# Reshaping a minibinder for a DUF4258 protein

The target was a bacterial DUF4258 domain-containing protein, of which this sequence may be a single domain.

Target: MKKEFGLHWIKNKILTKEYECSSHAEEERESEKITLDDIEQSIINGEILEHYPDDQRGECCLLLGYNKEGYPTHIVCGRTISDKLRIITVYIPSLPKWLDEKTRRR

Starting minibinder: QMSKEELRRAAAEFERKLLELAEKPGSEEAFELAERIIRILSENPEIYRKHKNYIKRSREKIKELLKSKDPKDQKRAVRQASNLEFILLRYVRQ

Co-folded model of the target and the binder:
């Protein structure tokens, strides 16, 4: 039986290394010099900002986390068919789309 | 040393200027704004101790991006200055 998608499940998948990055997420993190360790730390200490239960490719969410240096990162997380965590997108929040790392600008 | 209310006013002014720069990026203006933000962050020991490596790297990244004539690098420099302003916002909202 699959566990419910949520922050606890996400953090567990990071701790067990049962995750994979999309090719888009790999390109984005390399461009911003975000390491896999940065992503893992961000998720372990992170919080869910937005939940997208009706995404066409499956349920996903937007997570905010910080690395050791206090670098805020947004991570879009989903679930693979094989019940692994899928890191769909990674980016650093900024103006004009975001008013702060937690507040989306309309 | 600035009061919390003065810091909130500064943050609001920085936000306004960053939104303008996001629409029409200007390299010298983005660096000058980032330096003002960095000065404020550095004068708050609690913030600076916590974020100093990030602040230093951001300053260097903005300098490098502003050497480029590519409009994408100009936009990225403005985004980097925005990231510094978000650190200030974290403090003023405590």
């Amino acid at each position: 039986m699959k566990k419910e998608f949520g922050l606890h499940w996400i953090k567990n998948k990071i701790l067990t290394k049962e995750y994979e990055c999309s090719s888009h997420a790999e390109e984005e993190r390399e461009s911003e010099k975000i390491t896999l360790d940065d992503i893992e730390q961000s998720i372990i200490n992170g919080e869910i900002l937005e939940h997208y239960p009706d995404d066409q490719r499956g349920e996903c969410c937007l997570l905010l986390g910080y690395n050791k240096e206090g670098y805020p990162t947004h991570i879009v997380c989903g679930r693979t068919i094989s019940d692994k965590l899928r890191i769909i997108t990674v980016y650093i929040p900024s103006l004009p789309k975001w008013l702060d790392e937690k507040t989306r600008r309309r | 040393q600035m009061s919390k209310e003065e810091l909130r006013r500064a943050a609001a002014e920085f936000e306004r200027k960053l939104l303008e720069l996001a629409e029409k990026p200007g390299s010298e203006e983005a660096f000058e704004l980032a330096e003002r933000i960095i000065r404020i962050l550095s004068e708050n020991p609690e913030i600076y101790r916590k974020h100093k490596n990030y602040i230093k790297r951001s300053r260097e990244k903005i300098k490098e991006l502003l050497k480029s004539k590519d409009p994408k690098d100009q936009k990225r420099a403005v985004r980097q200055a925005s990231n510094l302003e978000f650190i200030l916002l974290r403090y003023v909202r405590q």

Every structure and binding outcome here came from prediction, and none was measured.

## Round 1: Ile40Val and His51Asp

The call for Ile40Val with His51Asp was a steep fall in predicted binding, so the starting design remained the reference, the design to beat. The variant could not be placed reliably on the target. In the binder's helix 2, Ile40 had made no lasting target contact, while His51, in helix 3, had grazed target Glu69 and Gly70. An aspartate near that glutamate may have been repelled, although the pair could not establish this.

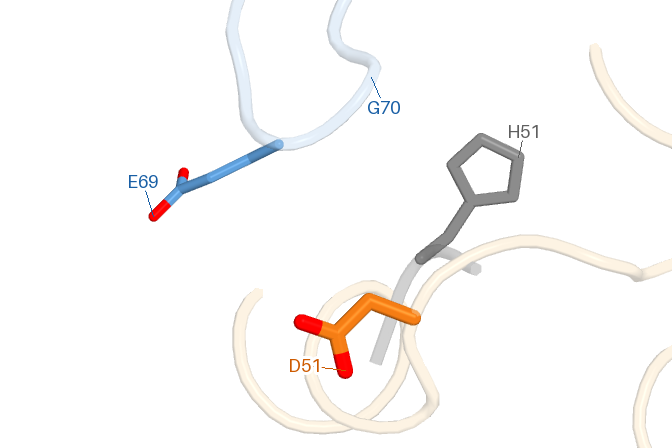
His51Asp near target Glu69 and Gly70, with the old side chain in gray, the new one in orange and target residues in blue. Here and below, any dashes link polar atoms that lie close in one sampled model; only those that persist from model to model count as bonds in the text.

## Round 2: Glu15Asp

The Glu15Asp variant was dropped, as it was predicted to bind worse. Glu15, in the binder's helix 1, had rested against target Leu95, which aspartate scarcely reached. With the charge unchanged, the shorter side chain was the likely problem. New packing elsewhere, against target Gly70 and Ile92, did not compensate.

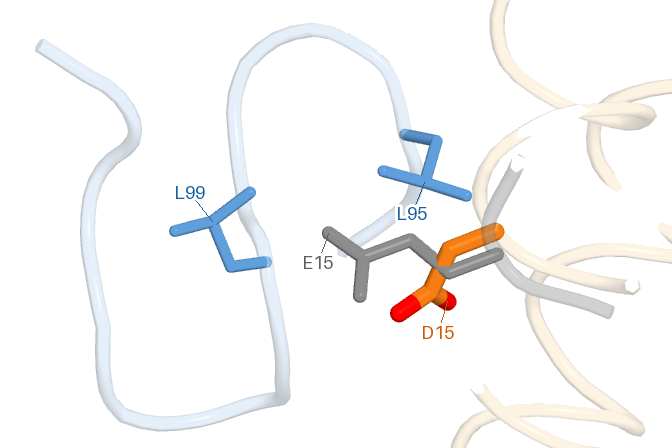
Glu15Asp beside target Leu95 and Leu99.

## Round 3: Glu15Arg

When Glu15Arg was introduced into the reference, predicted binding held steady, and the replacement was not kept. Arginine still lay against target Leu95 and added a hydrogen bond to the backbone of target Leu99, while binder Asn83 lost its bond to the backbone of target Pro93. Reach seemed to matter more than charge at position 15.

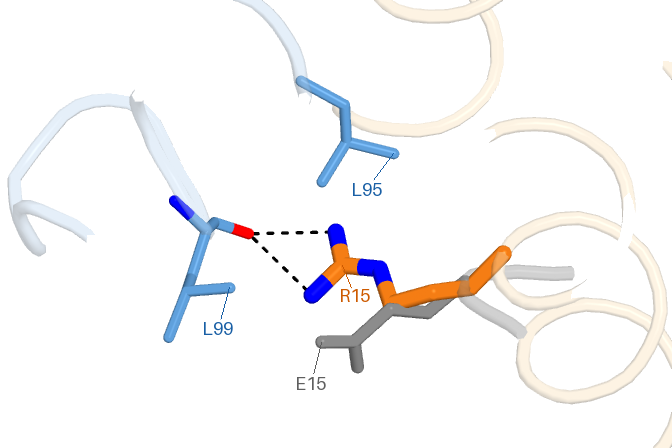
Glu15Arg beside target Leu95 and Leu99.

## Round 4: Asn83Arg

For Asn83Arg, the call was a rise in predicted binding, and this variant became the reference. Asn83, in the binder's helix 4, had hydrogen-bonded to the backbone of target Pro93. Arginine instead leaned on target Ile92 and formed a salt bridge with target Glu32, taking over that partner from binder Arg79. Its long carbon stem and positive tip probably suited a spot with a hydrophobic residue and an acid both in reach.

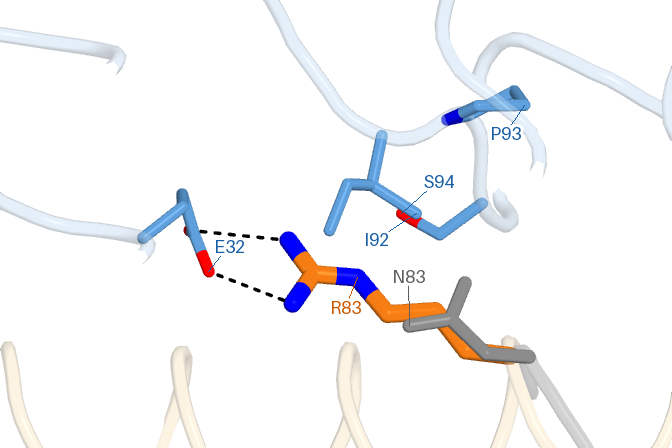
Asn83Arg among target Glu32, Ile92, Pro93 and Ser94.

## Round 5: Arg79Ser and Leu89Asn

The variant with Arg79Ser and Leu89Asn was discarded, with far weaker predicted binding. In the binder's helix 4, Arg79 had pressed against target Ser94, and Leu89 against target Asp100. Serine now only brushed Ser94, and asparagine only brushed target Leu99. Binder Phe86 also lost touch with target Glu101. Looser packing along the helix was a plausible cause, but neither replacement could be singled out.

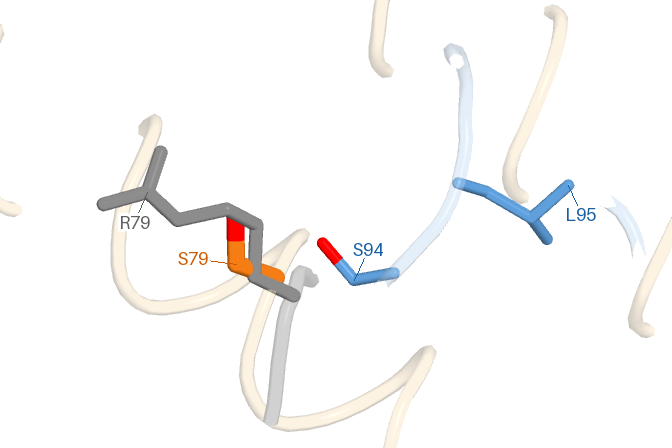
Arg79Ser next to target Ser94 and Leu95.

## Round 6: Arg83Glu and Phe86Leu

When Arg83Glu and Phe86Leu entered the reference, modelled binding declined sharply, and both were rejected. Glutamate put a negative charge beside target Glu32, where the salt bridge had been. Binder Phe86 had spread across a target loop, from Pro93 to Leu95 and from Trp98 to Glu101, whereas leucine reached only Asp100. Repulsion and lost packing could both have contributed.

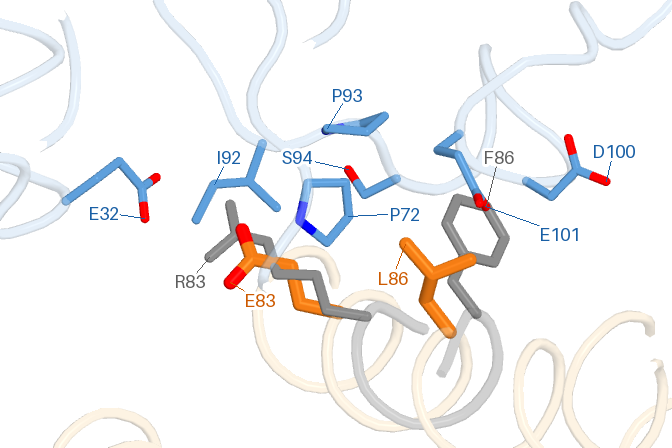
Arg83Glu and Phe86Leu with target residues including Glu32, Ile92 and Asp100.

## Round 7: Arg57Met

The predicted call for Arg57Met was flat, leaving the reference unchanged. In the binder's helix 3, Arg57 had made a salt bridge with target Glu69 and a hydrogen bond with target Tyr71. Methionine simply lay against that tyrosine. Either the polar contacts were worth little, or the new packing made up for them.

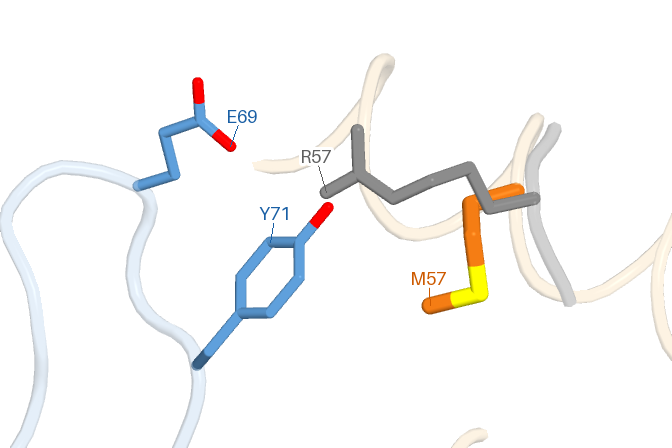
Arg57Met beside target Glu69 and Tyr71.

## Round 8: Phe86Tyr and Leu89His

The variant with Phe86Tyr and Leu89His brought no predicted gain or loss and was set aside. Tyrosine hydrogen-bonded to the target backbone at Ser94, Leu95 and Trp98, but gave up packing against Leu95, Trp98 and Glu101. Histidine only skimmed target Leu99 and Asp100. Elsewhere, binder His51 engaged target Tyr71, and binder Arg83 bonded to the backbone of target Ile92. Gains and losses appeared to cancel.

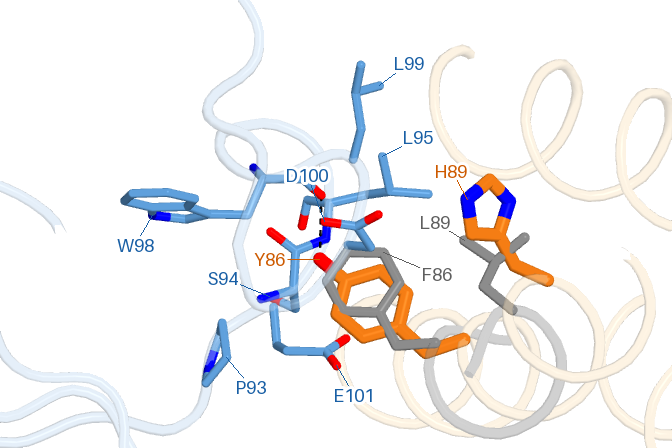
Phe86Tyr and Leu89His with target residues including Ser94, Leu95, Trp98 and Asp100.

## Round 9: His51Arg and Ser82Arg

When His51Arg and Ser82Arg were introduced, predicted binding fell steeply, and the reference stood. No dependable arrangement of the complex emerged. Binder Ser82 had nestled against target Ser94 and Leu95, hydrogen-bonding to the latter's backbone. Arginine may have been too large for that space, though His51Arg could also have done harm.

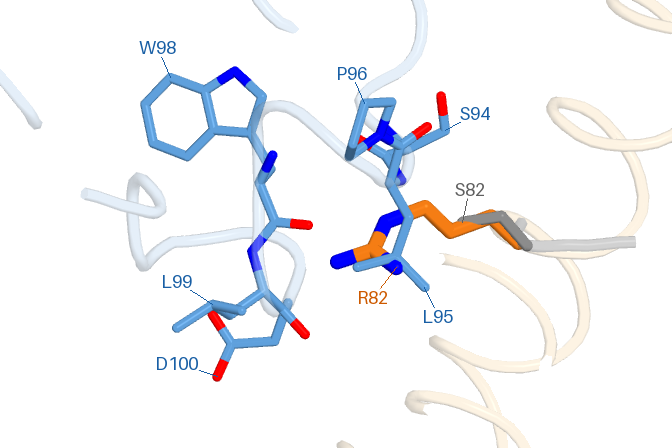
Ser82Arg, with the variant overlaid on the earlier design's pose, near target Ser94, Leu95 and Trp98.

## Round 10: Ser82Tyr and Arg93Trp

The call for Ser82Tyr with Arg93Trp was a large drop in predicted binding, and neither was kept. Again, the binder's placement was uncertain. Tyrosine added bulk at the close-fitting position 82, while tryptophan removed the charge that had paired binder Arg93 with target Asp100. Crowding would fit the previous round too, but there were no trustworthy new contacts to check.

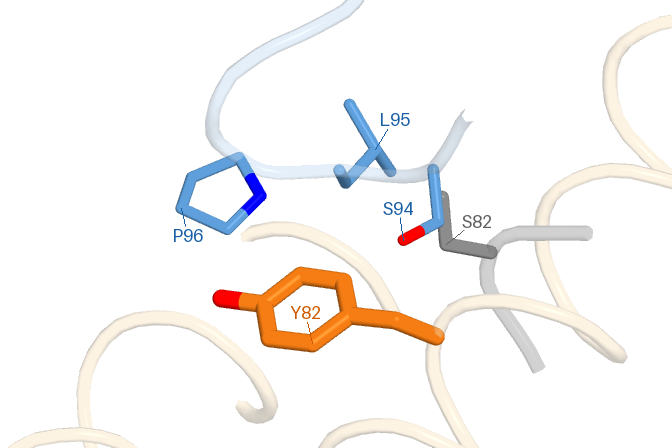
Ser82Tyr near target Ser94, Leu95 and Pro96.

## Round 11: Ser82Thr and Arg83Gln

The variant with Ser82Thr and Arg83Gln was dropped, being predicted to bind far worse. Threonine still touched target Leu95 but lost the hydrogen bond to its backbone. Glutamine stayed against target Ile92 and bonded to the backbone of target Pro93, yet had no charge to offer target Glu32. Binder Phe86 also lost part of its footing on the loop, suggesting that modest changes here could unsettle a neighbour.

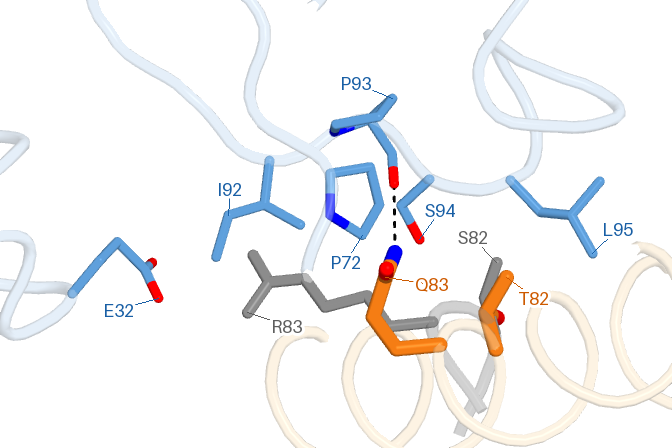
Ser82Thr and Arg83Gln with target residues including Glu32, Ile92, Pro93 and Leu95.

## Round 12: Phe86Tyr

When Phe86Tyr alone was introduced, computed binding declined, so phenylalanine stayed. Tyrosine exchanged packing against target Leu95 and Trp98 for hydrogen bonds to their backbones. In helix 1, binder Leu18 lost target Leu95, and binder Leu19 lost target Pro96 and Arg105. Making room for the hydroxyl may have shifted the binder, at a cost the new polar contacts did not repay.

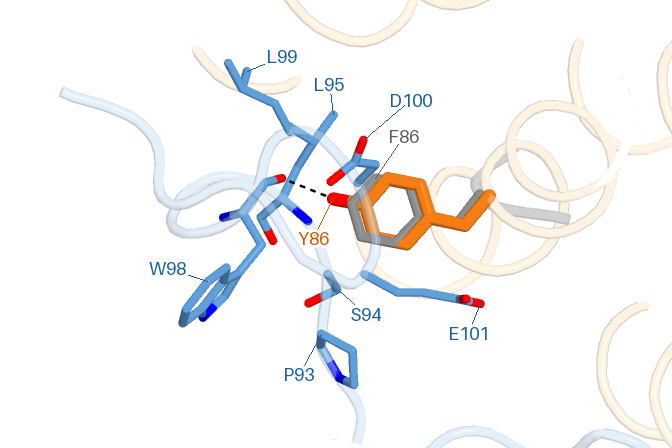
Phe86Tyr with target residues including Leu95, Trp98 and Leu99.

## Round 13: Glu15Met and Arg93His

For Glu15Met with Arg93His, the call was essentially unchanged predicted binding, and the reference stood. Methionine preserved the packing against target Leu95. Histidine gave up the salt bridge with target Asp100 and hardly reached that residue. The bridge thus looked dispensable, unless methionine or binder Arg83's added contacts with target Ile92 and Ser94 masked its loss.

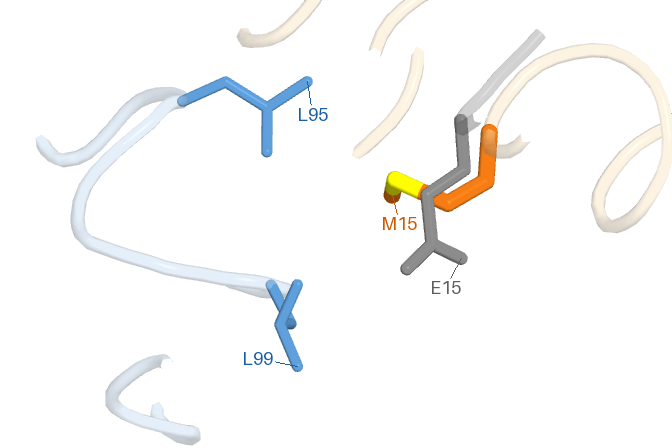
Glu15Met beside target Leu95 and Leu99.

## Round 14: Arg83Leu

The Arg83Leu variant was rejected, with far poorer predicted binding. Leucine settled against target Pro72 and Ile92 but could not pair with target Glu32. Binder Arg79 reclaimed that salt bridge without rescuing the design. Meanwhile, target Leu95 lost its hydrogen bond with binder Ser82 and its packing with binder Phe86. This lone replacement suggested that Arg83 helped seat the surrounding helix on the loop.

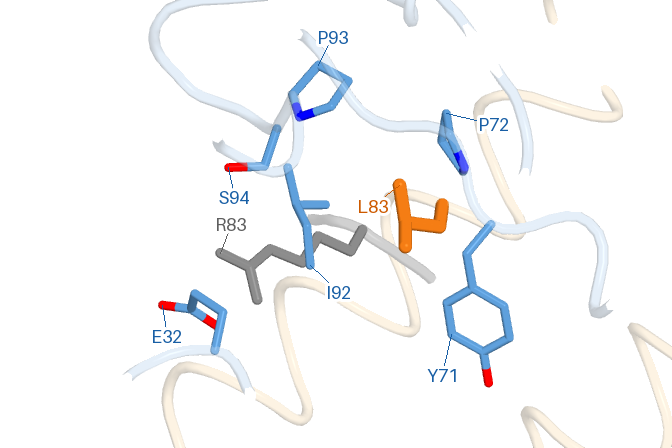
Arg83Leu with target residues including Glu32, Pro72 and Ile92.

## Round 15: Glu85Leu and Arg90Lys

When Glu85Leu and Arg90Lys were introduced, predicted binding improved, and both joined Arg83 in the new reference. Binder position 85, in helix 4, only grazed target Leu95 before and after. Lysine kept the salt bridge with target Glu101 but shed arginine's packing and its hydrogen bond to the backbone of target Gly70.

These local contacts did not explain the gain, and neither replacement was tested alone. A subtle reseating may have helped, since binder His51 gained a hydrogen bond and packing with target Tyr71, and binder Arg83 bonded to the backbone of target Ile92.

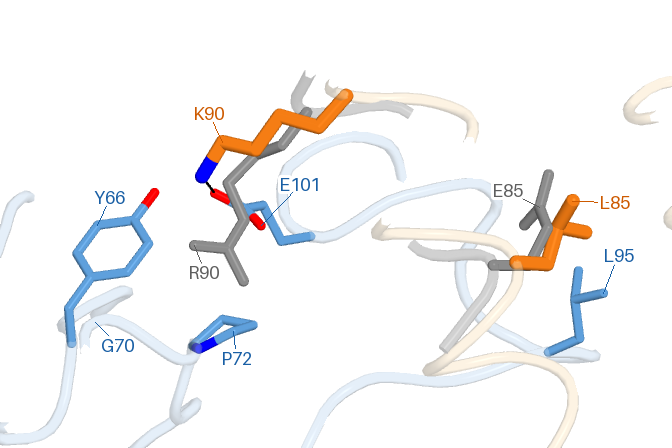
Glu85Leu and Arg90Lys with target residues including Tyr66, Gly70, Leu95 and Glu101.

## Round 16: Phe86His

The call for Phe86His was weaker predicted binding, and it was not carried forward. Histidine kept contact with target Ser94 and Leu99 and bonded to the latter's backbone, but lost target Leu95, Trp98 and Asp100. The smaller, more polar ring apparently covered too little of the loop.

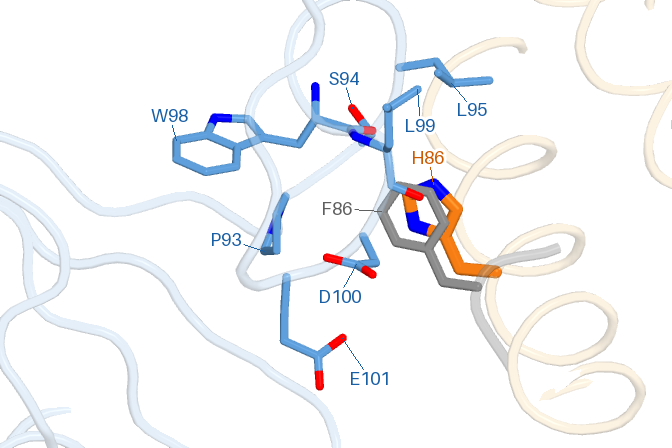
Phe86His with target residues including Ser94, Leu95, Trp98 and Leu99.

## Round 17: Glu15Leu and Arg83Ile

The variant with Glu15Leu and Arg83Ile was dropped, as it was expected to bind far worse. Leucine maintained contact with target Leu95. Isoleucine sat against target Pro72 and Ile92, losing the Glu32 salt bridge and the Ile92 backbone bond. The resemblance to round 14 made Arg83Ile the likelier cause.

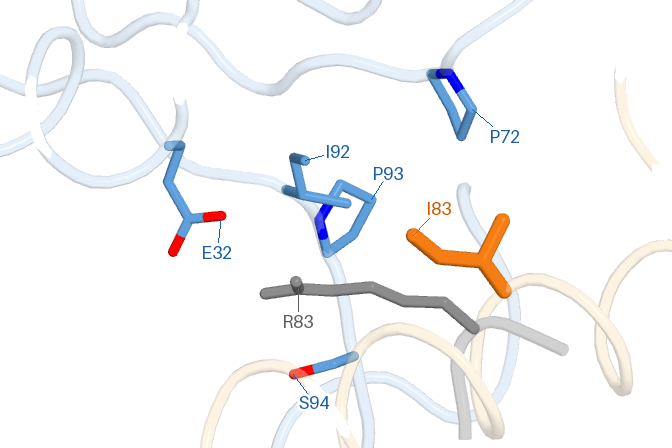
Arg83Ile with target residues including Glu32, Pro72 and Ile92.

## Round 18: Ile40Val

When Ile40Val was introduced by itself, predicted binding held level, and the reference kept isoleucine. Neither side chain made a persistent target contact. This pointed toward His51Asp as the trouble in round 1, although the reference had changed since then.

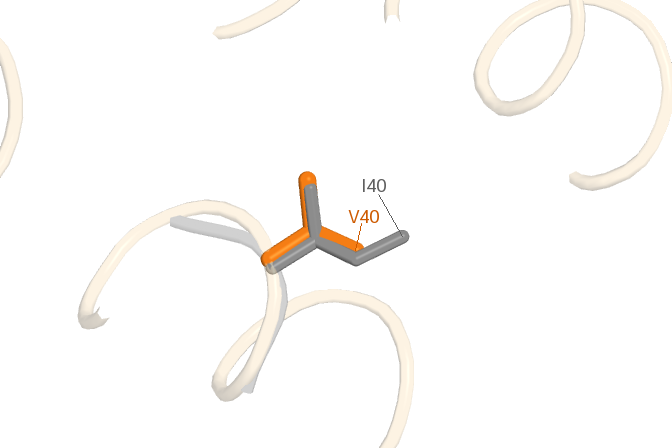
Ile40Val, with no target residue near enough to be drawn.

## Round 19: Glu15Met and Arg79Ser

The predicted call for Glu15Met with Arg79Ser was flat, and neither was adopted. Methionine touched target Leu99 as well as Leu95, while serine replaced packing against target Ser94 with a hydrogen bond. Tolerance of Arg79Ser here cast suspicion on Leu89Asn in round 5, though the different backgrounds left that uncertain.

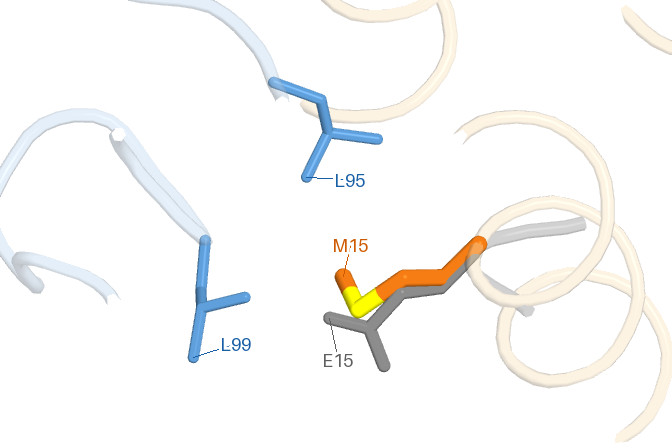
Glu15Met alongside target Leu95 and Leu99.

## What this target wants from a binder

The best design was the round 15 reference, carrying Asn83Arg, Glu85Leu and Arg90Lys. It was predicted to bind far better than the start, and its interface was modelled with confidence.

Final minibinder: QMSKEELRRAAAEFERKLLELAEKPGSEEAFELAERIIRILSENPEIYRKHKNYIKRSREKIKELLKSKDPKDQKRAVRQASRLLFILLKYVRQ

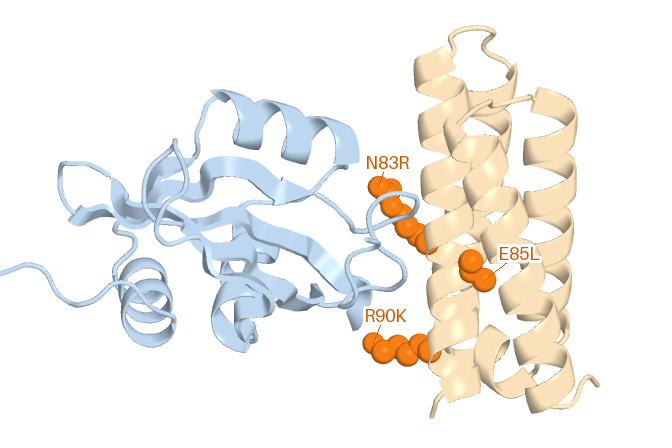
The final complex, with the target in pale blue, the binder in pale orange and side chains that differ from the start as orange spheres.

The predictions favored a binder whose helix 4 fitted closely along the target loop from Ile92 to Glu101. The clearest preference was for arginine at position 83, pairing with target Glu32 while resting on target Ile92. Position 86 did best with phenylalanine's broad nonpolar ring. Position 82 appeared to need a small serine bonded to the backbone of target Leu95, although it was never changed alone. Leu85 and Lys90 were favored as a pair, with the lysine meeting target Glu101.

Around that core, binder Leu18, Leu19 and Ala22 covered target Leu95 and Pro96, while binder His51 and Tyr54 met target Tyr71. Position 15 accepted acidic, basic or nonpolar side chains long enough to reach target Leu95. Binder positions 40, 57, 79 and 93 each tolerated a replacement in at least one setting.

The predictions argued against acidic or uncharged residues at 83, extra bulk at 82, a short aspartate at 15 and, more tentatively, aspartate at 51 or asparagine at 89. They also discouraged trading Phe86's packing for hydrogen bonds, an exchange that never improved predicted binding.